User: The target is the KH-like domain of the GTPase Der from Chloroflexus aggregans: KRIPTSELNNFLREVVVQQPPMAVKKGAHLRLYYAVQPQTEPPVFLFFANDSELVHWSYARYLENRLRERYGFQGTPIVIVFRSRE

The starting antibody Fv, numbered sequentially along its heavy (HC) and light (LC) chains, is: VH: QVQLVQSGAEVKKPGSSVKVSCKASGGSSRNFSISWVRQAPGQGLEYLGWIYAMNGFAKYNEKFKGRVTITADKSTSTAYMELSSLRSEDTAVYYCARKGSDSGGSPEIEYYWGQGTMVTVSS VL: DVVMTQSPLSLPVTLGQPASISCRSSQSLVDEDGVTFLYWFQQRPGQSPRRLIYKASSRDSGVPDRFSGSGSGTDFTLKISRVEAEDVGVYYCMQDKYLDQTFGQGTKLEIK

This is the structural model for those sequences.
């Protein structure tokens, strides 16, 4: 199952509004720019951020849970990767 | 500043395996990726694969499917690349590389390379 | 698979003269936000590679301003405005759009 990029980015905007990431790590705020799904077996979701090191593991779990709620993937491993965009 | 230190040179016989380590120091991030690239004598750079340390997901260059395994140990900040069923054409310098990140707001992301590990495959 | 093709593969240059290296990708390297996943690396003799350019045109820290990158989509150029002796080495373009990385064949720059 592949989620179209435009749909995935609508999803990203919605879930960030519902629960924004933690505000600060050493004076920096995490910003998630966009997401893509470059692979389906297993599903891999690649999120681009200002700094991937600002991502707390609980926020990664939040995104995974929201993906499962919205799109299913029950019983299927999901891979989430955060990448700093230079 | 991140430094990548690789294990020492190896001489191997055809048909055996080699495992090269790449230890990151000077950083503490667990949300990074390590890429592996090799360079045969007089040749260009050739990508082998990468690993995302946070969850252990690895993806490989299809050319090496079934022969390369990349792993990471988050507790020691060390990535490993193992190449099996070695052939003479696998003789190369093997590099690890990592995108660096500066937590706290610097947008400049360095691309760090290890010093390289010479692997010689000879009968 | 994305194929990266460099030209020329060998580039002899007179000191102080400009040099230009071309790189072409088989697929667009631009994402939906307009970010280009094209990089240039320099490998001096006997050394590990180092990154010169990211996002097609942005210089890394410590890279002299005589190096410049340009291009978009599938066609990219690295220029050195005035070649110096320390610029001898092999130059690689590389794409890392999403999950895979691909290097060009390399361009060997030599002083003639």
């Amino acid at each position: 199952k592949r989620i179209p990029t435009s749909e995935l980015n609508n999803f990203l905007r919605e879930v960030v509004v519902q629960q924004p990431p933690m505000a600060v790590k050493k004076g920096a705020h995490l910003r998630l720019y966009y997401a893509v799904q470059p692979q389906t077996e297993p599903p891999v979701f690649l999120f681009f951020a200002n700094d991937s090191e600002l991502v707390h593991w609980s926020y990664a779990r939040y995104l995974e849970n929201r993906l499962r709620e919205r799109y299913g993937f029950q019983g299927t491993p999901i891979v989430i990767v955060f990448r700093s965009r230079e | 500043q991140v430094q990548l230190v690789q294990s020492g040179a190896e001489v191997k016989k055809p048909g055996s395996s080699v495992k090269v380590s790449c230890k990151a120091s000077g950083g503490s991030s667990r949300n990074f990726s390590i890429s592996w690239v090799r360079q045969a004598p007089g040749q260009g750079l050739e990508y082998l694969g990468w690993i995302y340390a946070m969850n252990g997901f690895a993806k490989y260059n299809e050319k090496f499917k079934g022969r390369v395994t990349i792993t990471a140990d988050k507790s020691t900040s060390t990535a490993y690349m193992e190449l099996s069923s070695l052939r003479s054409e696998d003789t190369a310098v093997y590099y690890c590389a990592r995108k660096g990140s500066d937590s706290g707001g610097s947008p400049e992301i360095e691309y760090y390379w290890g010093q390289g590990t010479m692997v010689t495959v000879s009968s | 698979d994305v194929v990266m093709t460099q030209s020329p593969l060998s580039l002899p240059v007179t000191l102080g003269q400009p040099a230009s290296i071309s790189c072409r990708s088989s697929q667009s390297l631009v994402d939906e936000d307009g970010v280009t996943f094209l990089y240039w690396f320099q490998q001096r003799p006997g050394q590990s590679p180092r990154r010169l350019i990211y996002k097609a045109s942005s210089r890394d820290s410590g890279v002299p301003d005589r190096f410049s990158g340009s291009g978009s989509g599938t066609d990219f150029t690295l220029k050195i405005s005035r070649v110096e002796a320390e610029d001898v080495g092999v130059y690689y373009c590389m794409q890392d759009k999403y999950l895979d990385q691909t290097f060009g064949q390399g361009t060997k720059l030599e002083i003639k």

Expert: All structures and effects described here are computational predictions, not measurements.

User: Is there any binding benefit from HC N31S?

Expert: No benefit and no harm are predicted. The asparagine hydrogen-bonds to the backbone of target S52 and V55, while the shorter serine only grazes target S52 and E53. Those bonds seem dispensable, but the starting design stays.

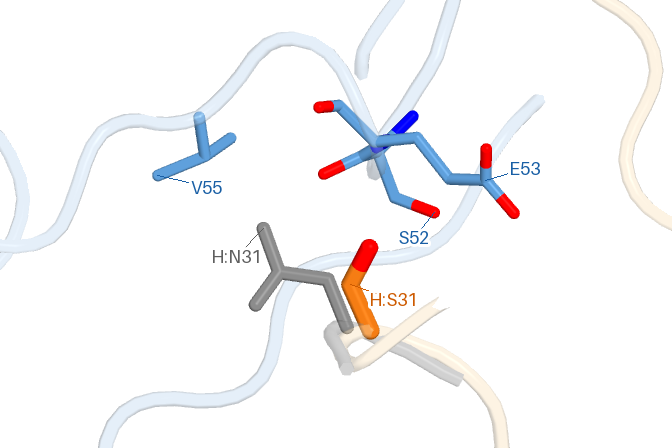
HC N31S is shown with the old side chain in gray, the new in orange, and target S52, E53 and V55 in blue. Here and below, any dashes link polar atoms that lie close in one sampled model; the text follows the consensus of the predictions, so the two can differ.

User: Does HC K99S make this a better binder?

Expert: No, it is predicted to be no different. Serine gives up a salt bridge to target E86, but also removes a positive charge beside target R83. The lost attraction and relieved repulsion may cancel.

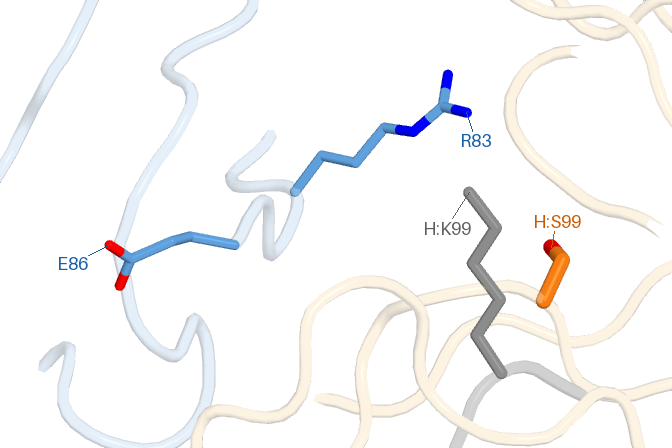
HC K99S is shown with target R83 and E86.

User: True or false: LC Q101Y would cost the antibody some binding.

Expert: False; it gains predicted binding and becomes the best design so far. Glutamine makes no lasting contact, whereas tyrosine just reaches target R83. Elsewhere, HC K59 gains a hydrogen bond to target Q39, and some packing on target E86 goes. With so little direct contact, the benefit may be partly indirect.

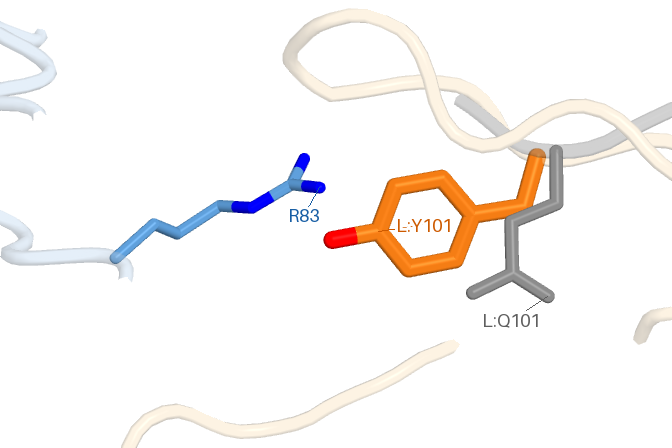
LC Q101Y is shown with target R83.

User: On that background, does combining HC N31T with LC D33F, F37Q and Y98L weaken the interaction?

Expert: Yes, the predicted interaction is far weaker. The mutant cannot be placed reliably on the target, so its contacts are unknown. It removes LC D33's salt bridge to target R85 and two aromatic rings that meet target F48, but no single mutation can be blamed.

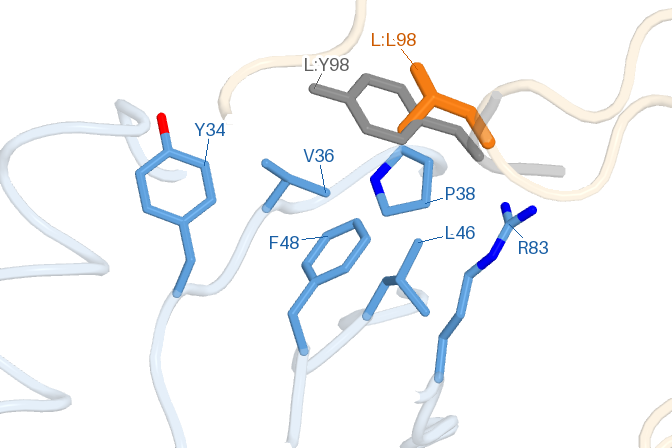
LC Y98L is shown with target Y34, V36, P38, L46, F48 and R83.

User: Does the HC Y52G mutant hold on to the target more tightly?

Expert: Seemingly not; its modelled grip loosens greatly. Tyrosine rests against target V81 and hydrogen-bonds to the backbone of target F82. Glycine does neither, probably leaving this hydrophobic stretch of strand poorly covered.

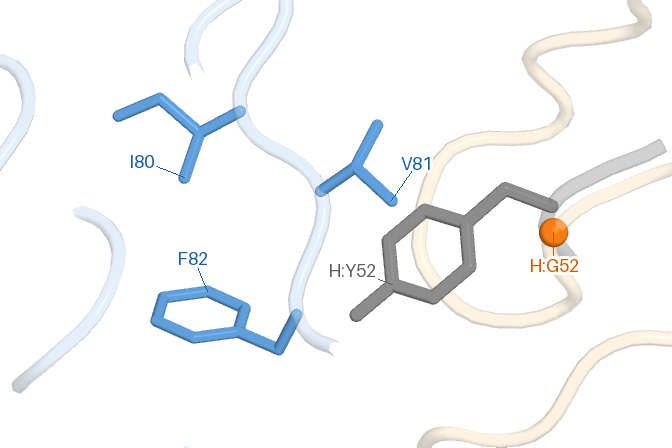
HC Y52G is shown with target I80, V81 and F82.

User: Any binding benefit from LC Y98N?

Expert: None. It is a predicted liability. The backbone hydrogen bond to target R83 survives, but the ring's packing against target V36, P38, L46 and F48 disappears. A small polar amide appears to be a poor cover for that hydrophobic patch.

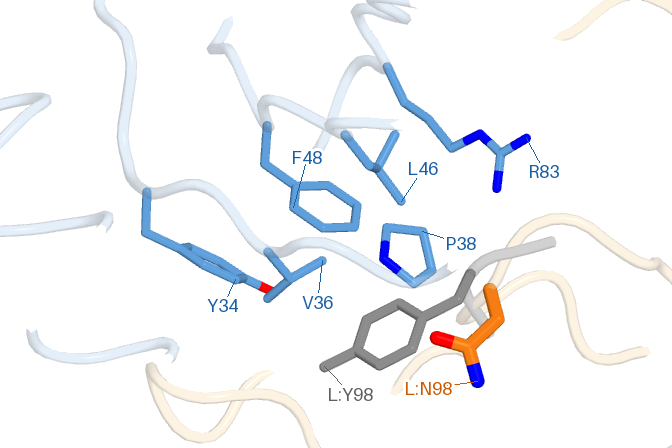
LC Y98N is shown with target V36, P38, L46, F48 and R83.

User: Does HC G105R make the antibody a better binder?

Expert: No, computed binding is about the same. Glycine skims target D51, and arginine merely brushes target G27. The added charge finds no steady partner, which may be why it adds nothing.

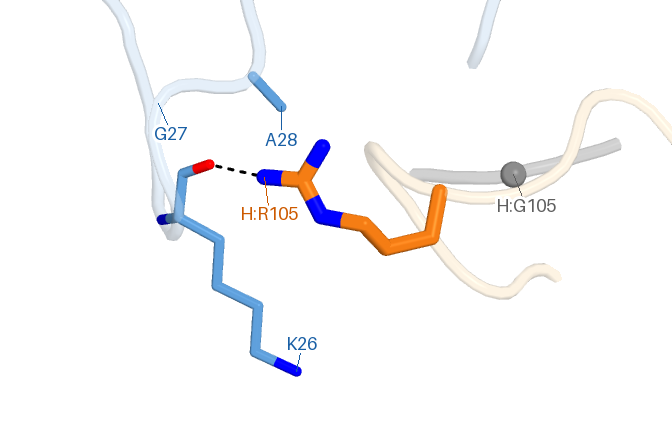
HC G105R is shown with target K26, G27 and A28.

User: True or false: LC K97E would sacrifice some binding.

Expert: True, binding is predicted to fall. Lysine has only marginal contact with target R83, and glutamate has no stable contact. LC L99 also loses its packing against target Q39, though other packing is gained. These contacts do not clearly explain the loss.

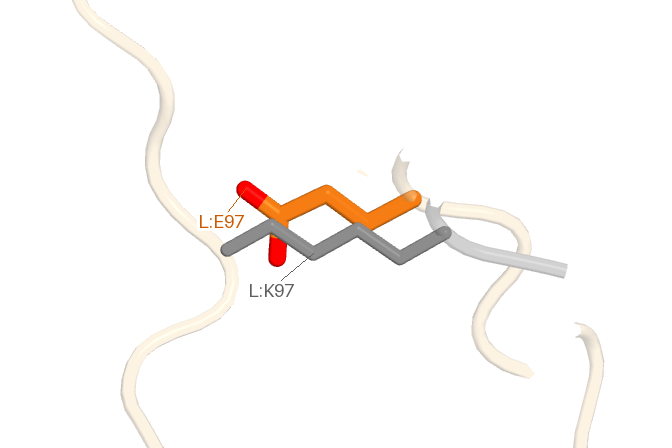
LC K97E is shown with no target residue close enough to draw.

User: Does HC Y52F weaken the interaction?

Expert: No, the modelled interaction is essentially unaffected. Phenylalanine loses the hydrogen bond to the target F82 backbone but lies against target V81 and F82. Together with the glycine mutant, this suggests that the ring matters more than its hydroxyl. Tyrosine stays in the design.

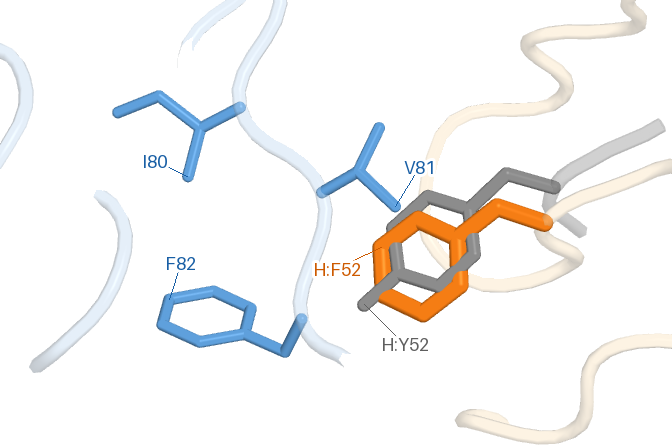
HC Y52F is shown with target I80, V81 and F82.

User: Does the LC E32N mutant hold on more tightly?

Expert: Seemingly not; its predicted grip stays similar. Glutamate lightly touches target T5, Y34 and V36, and asparagine grazes only the first. The charge appears to matter little at this edge.

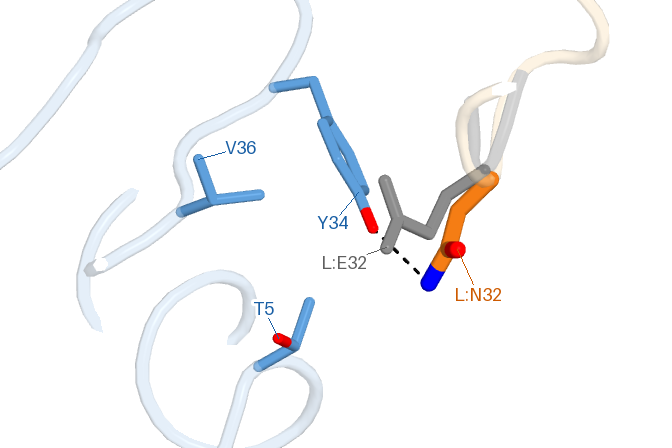
LC E32N is shown with target T5, Y34 and V36.

User: Is any binding gained from HC F57R?

Expert: None. It is a large predicted liability. Phenylalanine sits against target V44 and V79, while the arginine mutant has no trustworthy bound arrangement. A flexible, charged side chain is probably a poor match for those nonpolar valines.

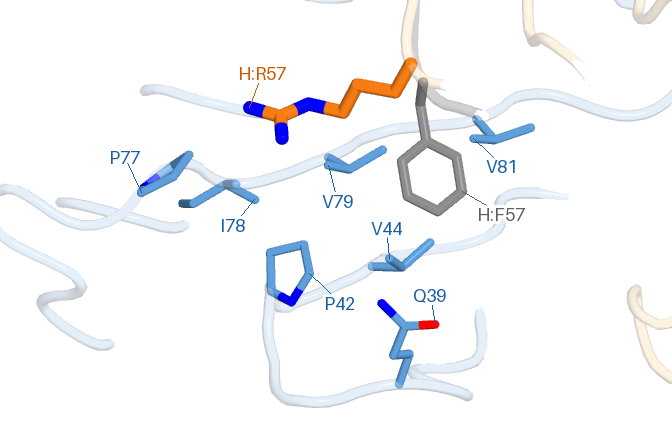
HC F57R, laid onto the earlier design's pose, is shown with target residues including V44, V79 and V81.

User: Does HC N55F together with LC D33W, L99I and Y101Q make a better binder?

Expert: No, a far worse one is predicted. HC F55 packs against target V79 and I80 but loses the hydrogen bond to the latter's backbone. LC W33 contacts target Y34 and V36 but gives up the salt bridge to target R85. LC I99 no longer reaches target V44, and LC Y101Q undoes the earlier gain. The added hydrophobic bulk apparently cannot offset these losses, whose separate costs here are unknown.

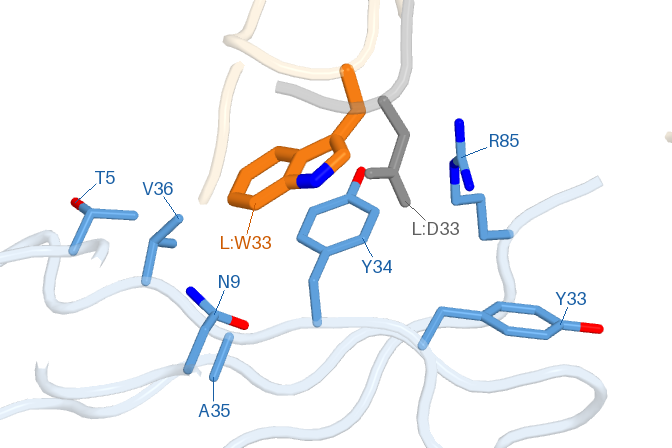
LC D33W is shown with target residues including Y34, V36 and R85.

User: True or false: LC F37E would cost some binding.

Expert: True, much of the predicted binding is lost. Glutamate forms salt bridges with target R83 and R85, but forfeits the ring's packing against target F48 and R83. Those bridges may not repay the lost packing and the cost of stripping water from a carboxylate.

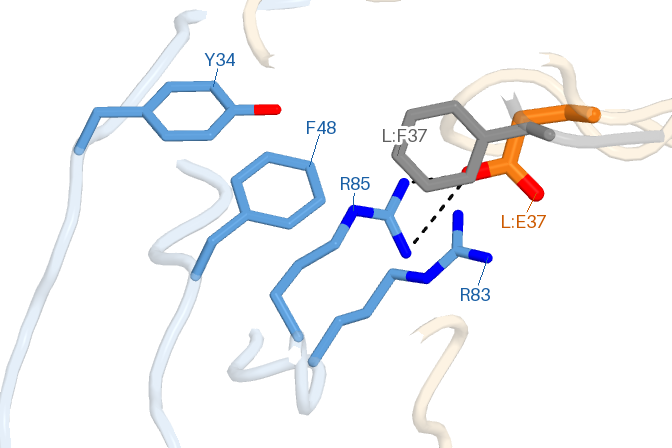
LC F37E is shown with target Y34, F48, R83 and R85.

User: Does HC P107G weaken the interaction?

Expert: No, the predicted interaction tightens, and this mutation joins LC Y101 in the best design so far. Proline's contact with target S84 goes, but HC K99 now hydrogen-bonds to that residue's backbone. HC Y52 gains packing against target F82, and HC M54 against target V55. Glycine makes no steady contact itself, so its flexibility may let CDR-H3 and its neighbours settle better.

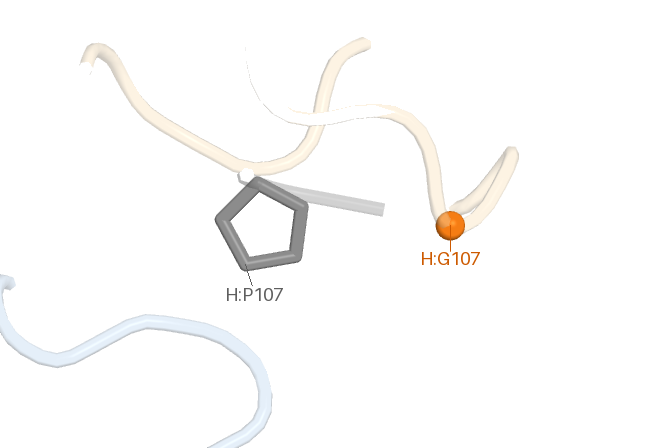
HC P107G is shown with the old binder laid onto the new pose and no target residue close enough to draw.

User: Does a mutant with HC Y52W, F57A and D102N plus LC Y101F hold on more tightly?

Expert: Seemingly not; its computed grip is far looser. HC W52 still covers target V81 and F82, and HC position 102 stays out of contact. However, HC A57 loses the packing against target V44 and V79, and LC F101 cannot make the hydrogen bond that LC Y101 now forms with target R83. Both losses plausibly contribute, though this mutant cannot separate them.

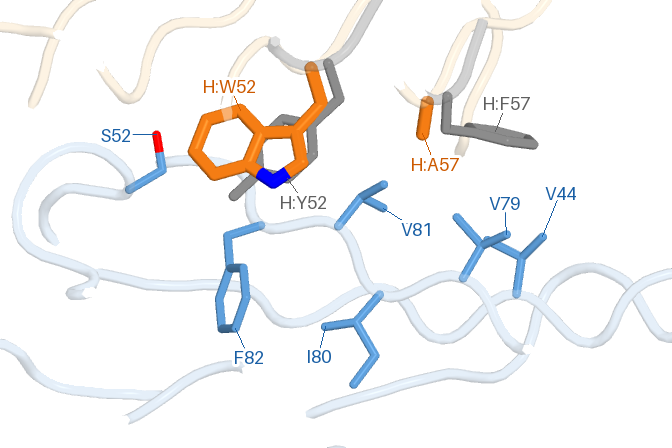
HC Y52W and F57A are shown with target V44, S52, V79, I80, V81 and F82.

User: Any binding benefit from LC Y101T?

Expert: None. The prediction makes it a liability. The hydrogen bond to target R83 disappears, as does HC K99's salt bridge to target E86. Threonine has a hydroxyl too, but is probably too short to deliver it.

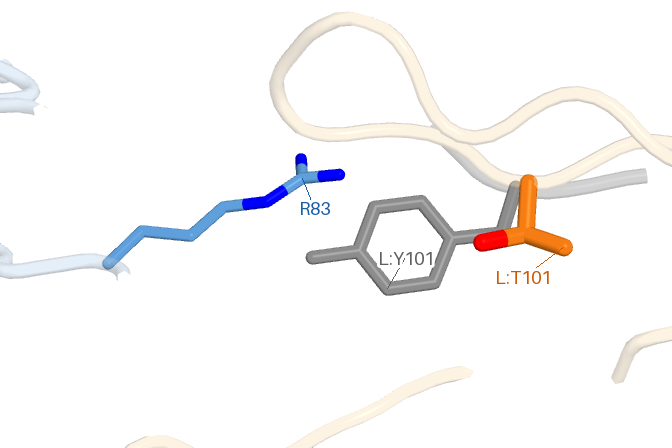
LC Y101T is shown with target R83.

User: Does LC Y101F alone make a better binder?

Expert: No, a worse one is expected. Phenylalanine keeps the ring but loses steady contact with target R83, and HC K59's hydrogen bond to target Q39 also goes. Since glutamine, threonine and phenylalanine all trail tyrosine, this position seems to need both reach and a hydroxyl.

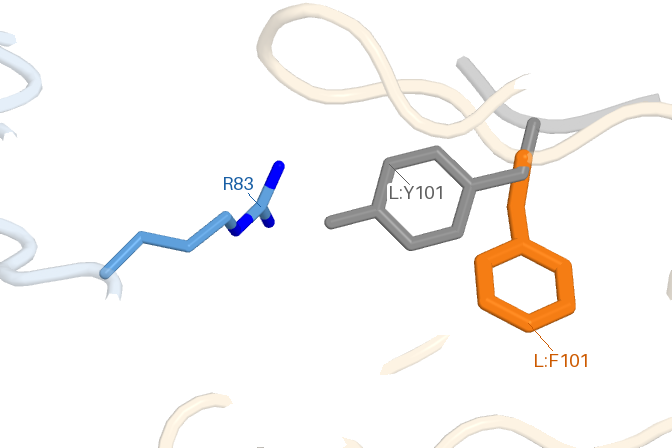
LC Y101F is shown with target R83.

User: True or false: HC G100A and S101R with LC K55N and D96N would cost some binding.

Expert: False; predicted binding improves, and all four are kept. HC S101 hydrogen-bonds to target D51, whereas arginine packs against it, forms a salt bridge with it and bonds to the target N50 backbone. HC A100 just brushes target E53. LC N55 drops the contact with target E86, and LC N96 loses a backbone hydrogen bond to target R83.

Target E86 also loses its salt bridges to HC K99 and LC R51, while its backbone gains hydrogen bonds from LC Y39 and R51. The new arginine is a plausible contributor, but no mutant isolates it.

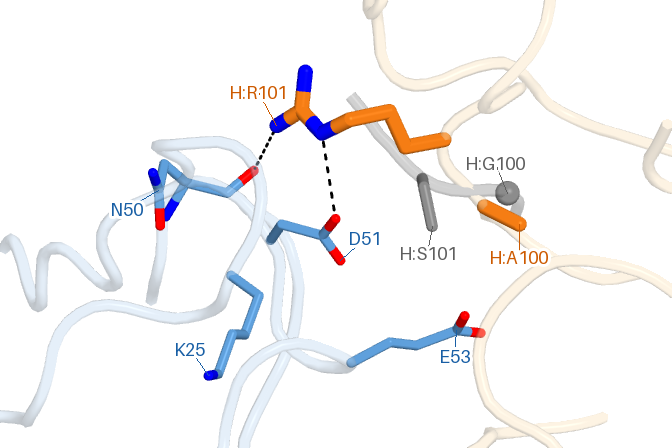
HC S101R and G100A are shown with target K25, N50, D51 and E53.

User: Which design is best overall?

Expert: It carries HC G100A, S101R and P107G with LC K55N, D96N and Q101Y. It is predicted to bind far better than the start, with a confidently modelled interface.

Its sequence is: VH: QVQLVQSGAEVKKPGSSVKVSCKASGGSSRNFSISWVRQAPGQGLEYLGWIYAMNGFAKYNEKFKGRVTITADKSTSTAYMELSSLRSEDTAVYYCARKARDSGGSGEIEYYWGQGTMVTVSS VL: DVVMTQSPLSLPVTLGQPASISCRSSQSLVDEDGVTFLYWFQQRPGQSPRRLIYNASSRDSGVPDRFSGSGSGTDFTLKISRVEAEDVGVYYCMQNKYLDYTFGQGTKLEIK

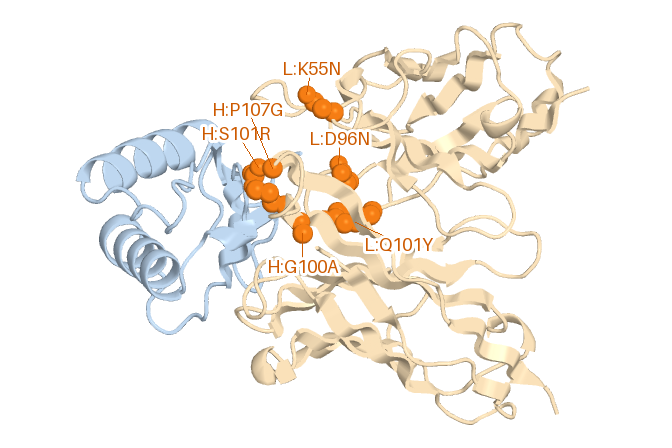
The final complex is shown with the target in pale blue, the binder in pale orange and side chains that differ from the start as orange spheres.

User: What does this target want from a binder?

Expert: The predictions favor aromatic cover over its hydrophobic strands: HC Y52 on target V81 and F82, HC F57 on target V44 and V79, LC F37 on target F48, and LC Y98 across target V36, P38, L46 and F48. Phenylalanine serves about as well at HC position 52.

Around that core, they favor tyrosine at LC position 101 to hydrogen-bond with target R83, and glycine over proline at HC position 107. Arginine at HC position 101 suits target D51, though its support comes only from a combined mutant. The single mutations at HC positions 31, 99 and 105 and LC position 32 change little.

They argue against swapping the core rings for small or charged side chains, even when new salt bridges form, and against reversing the charge of LC K97 or removing the hydroxyl of LC Y101.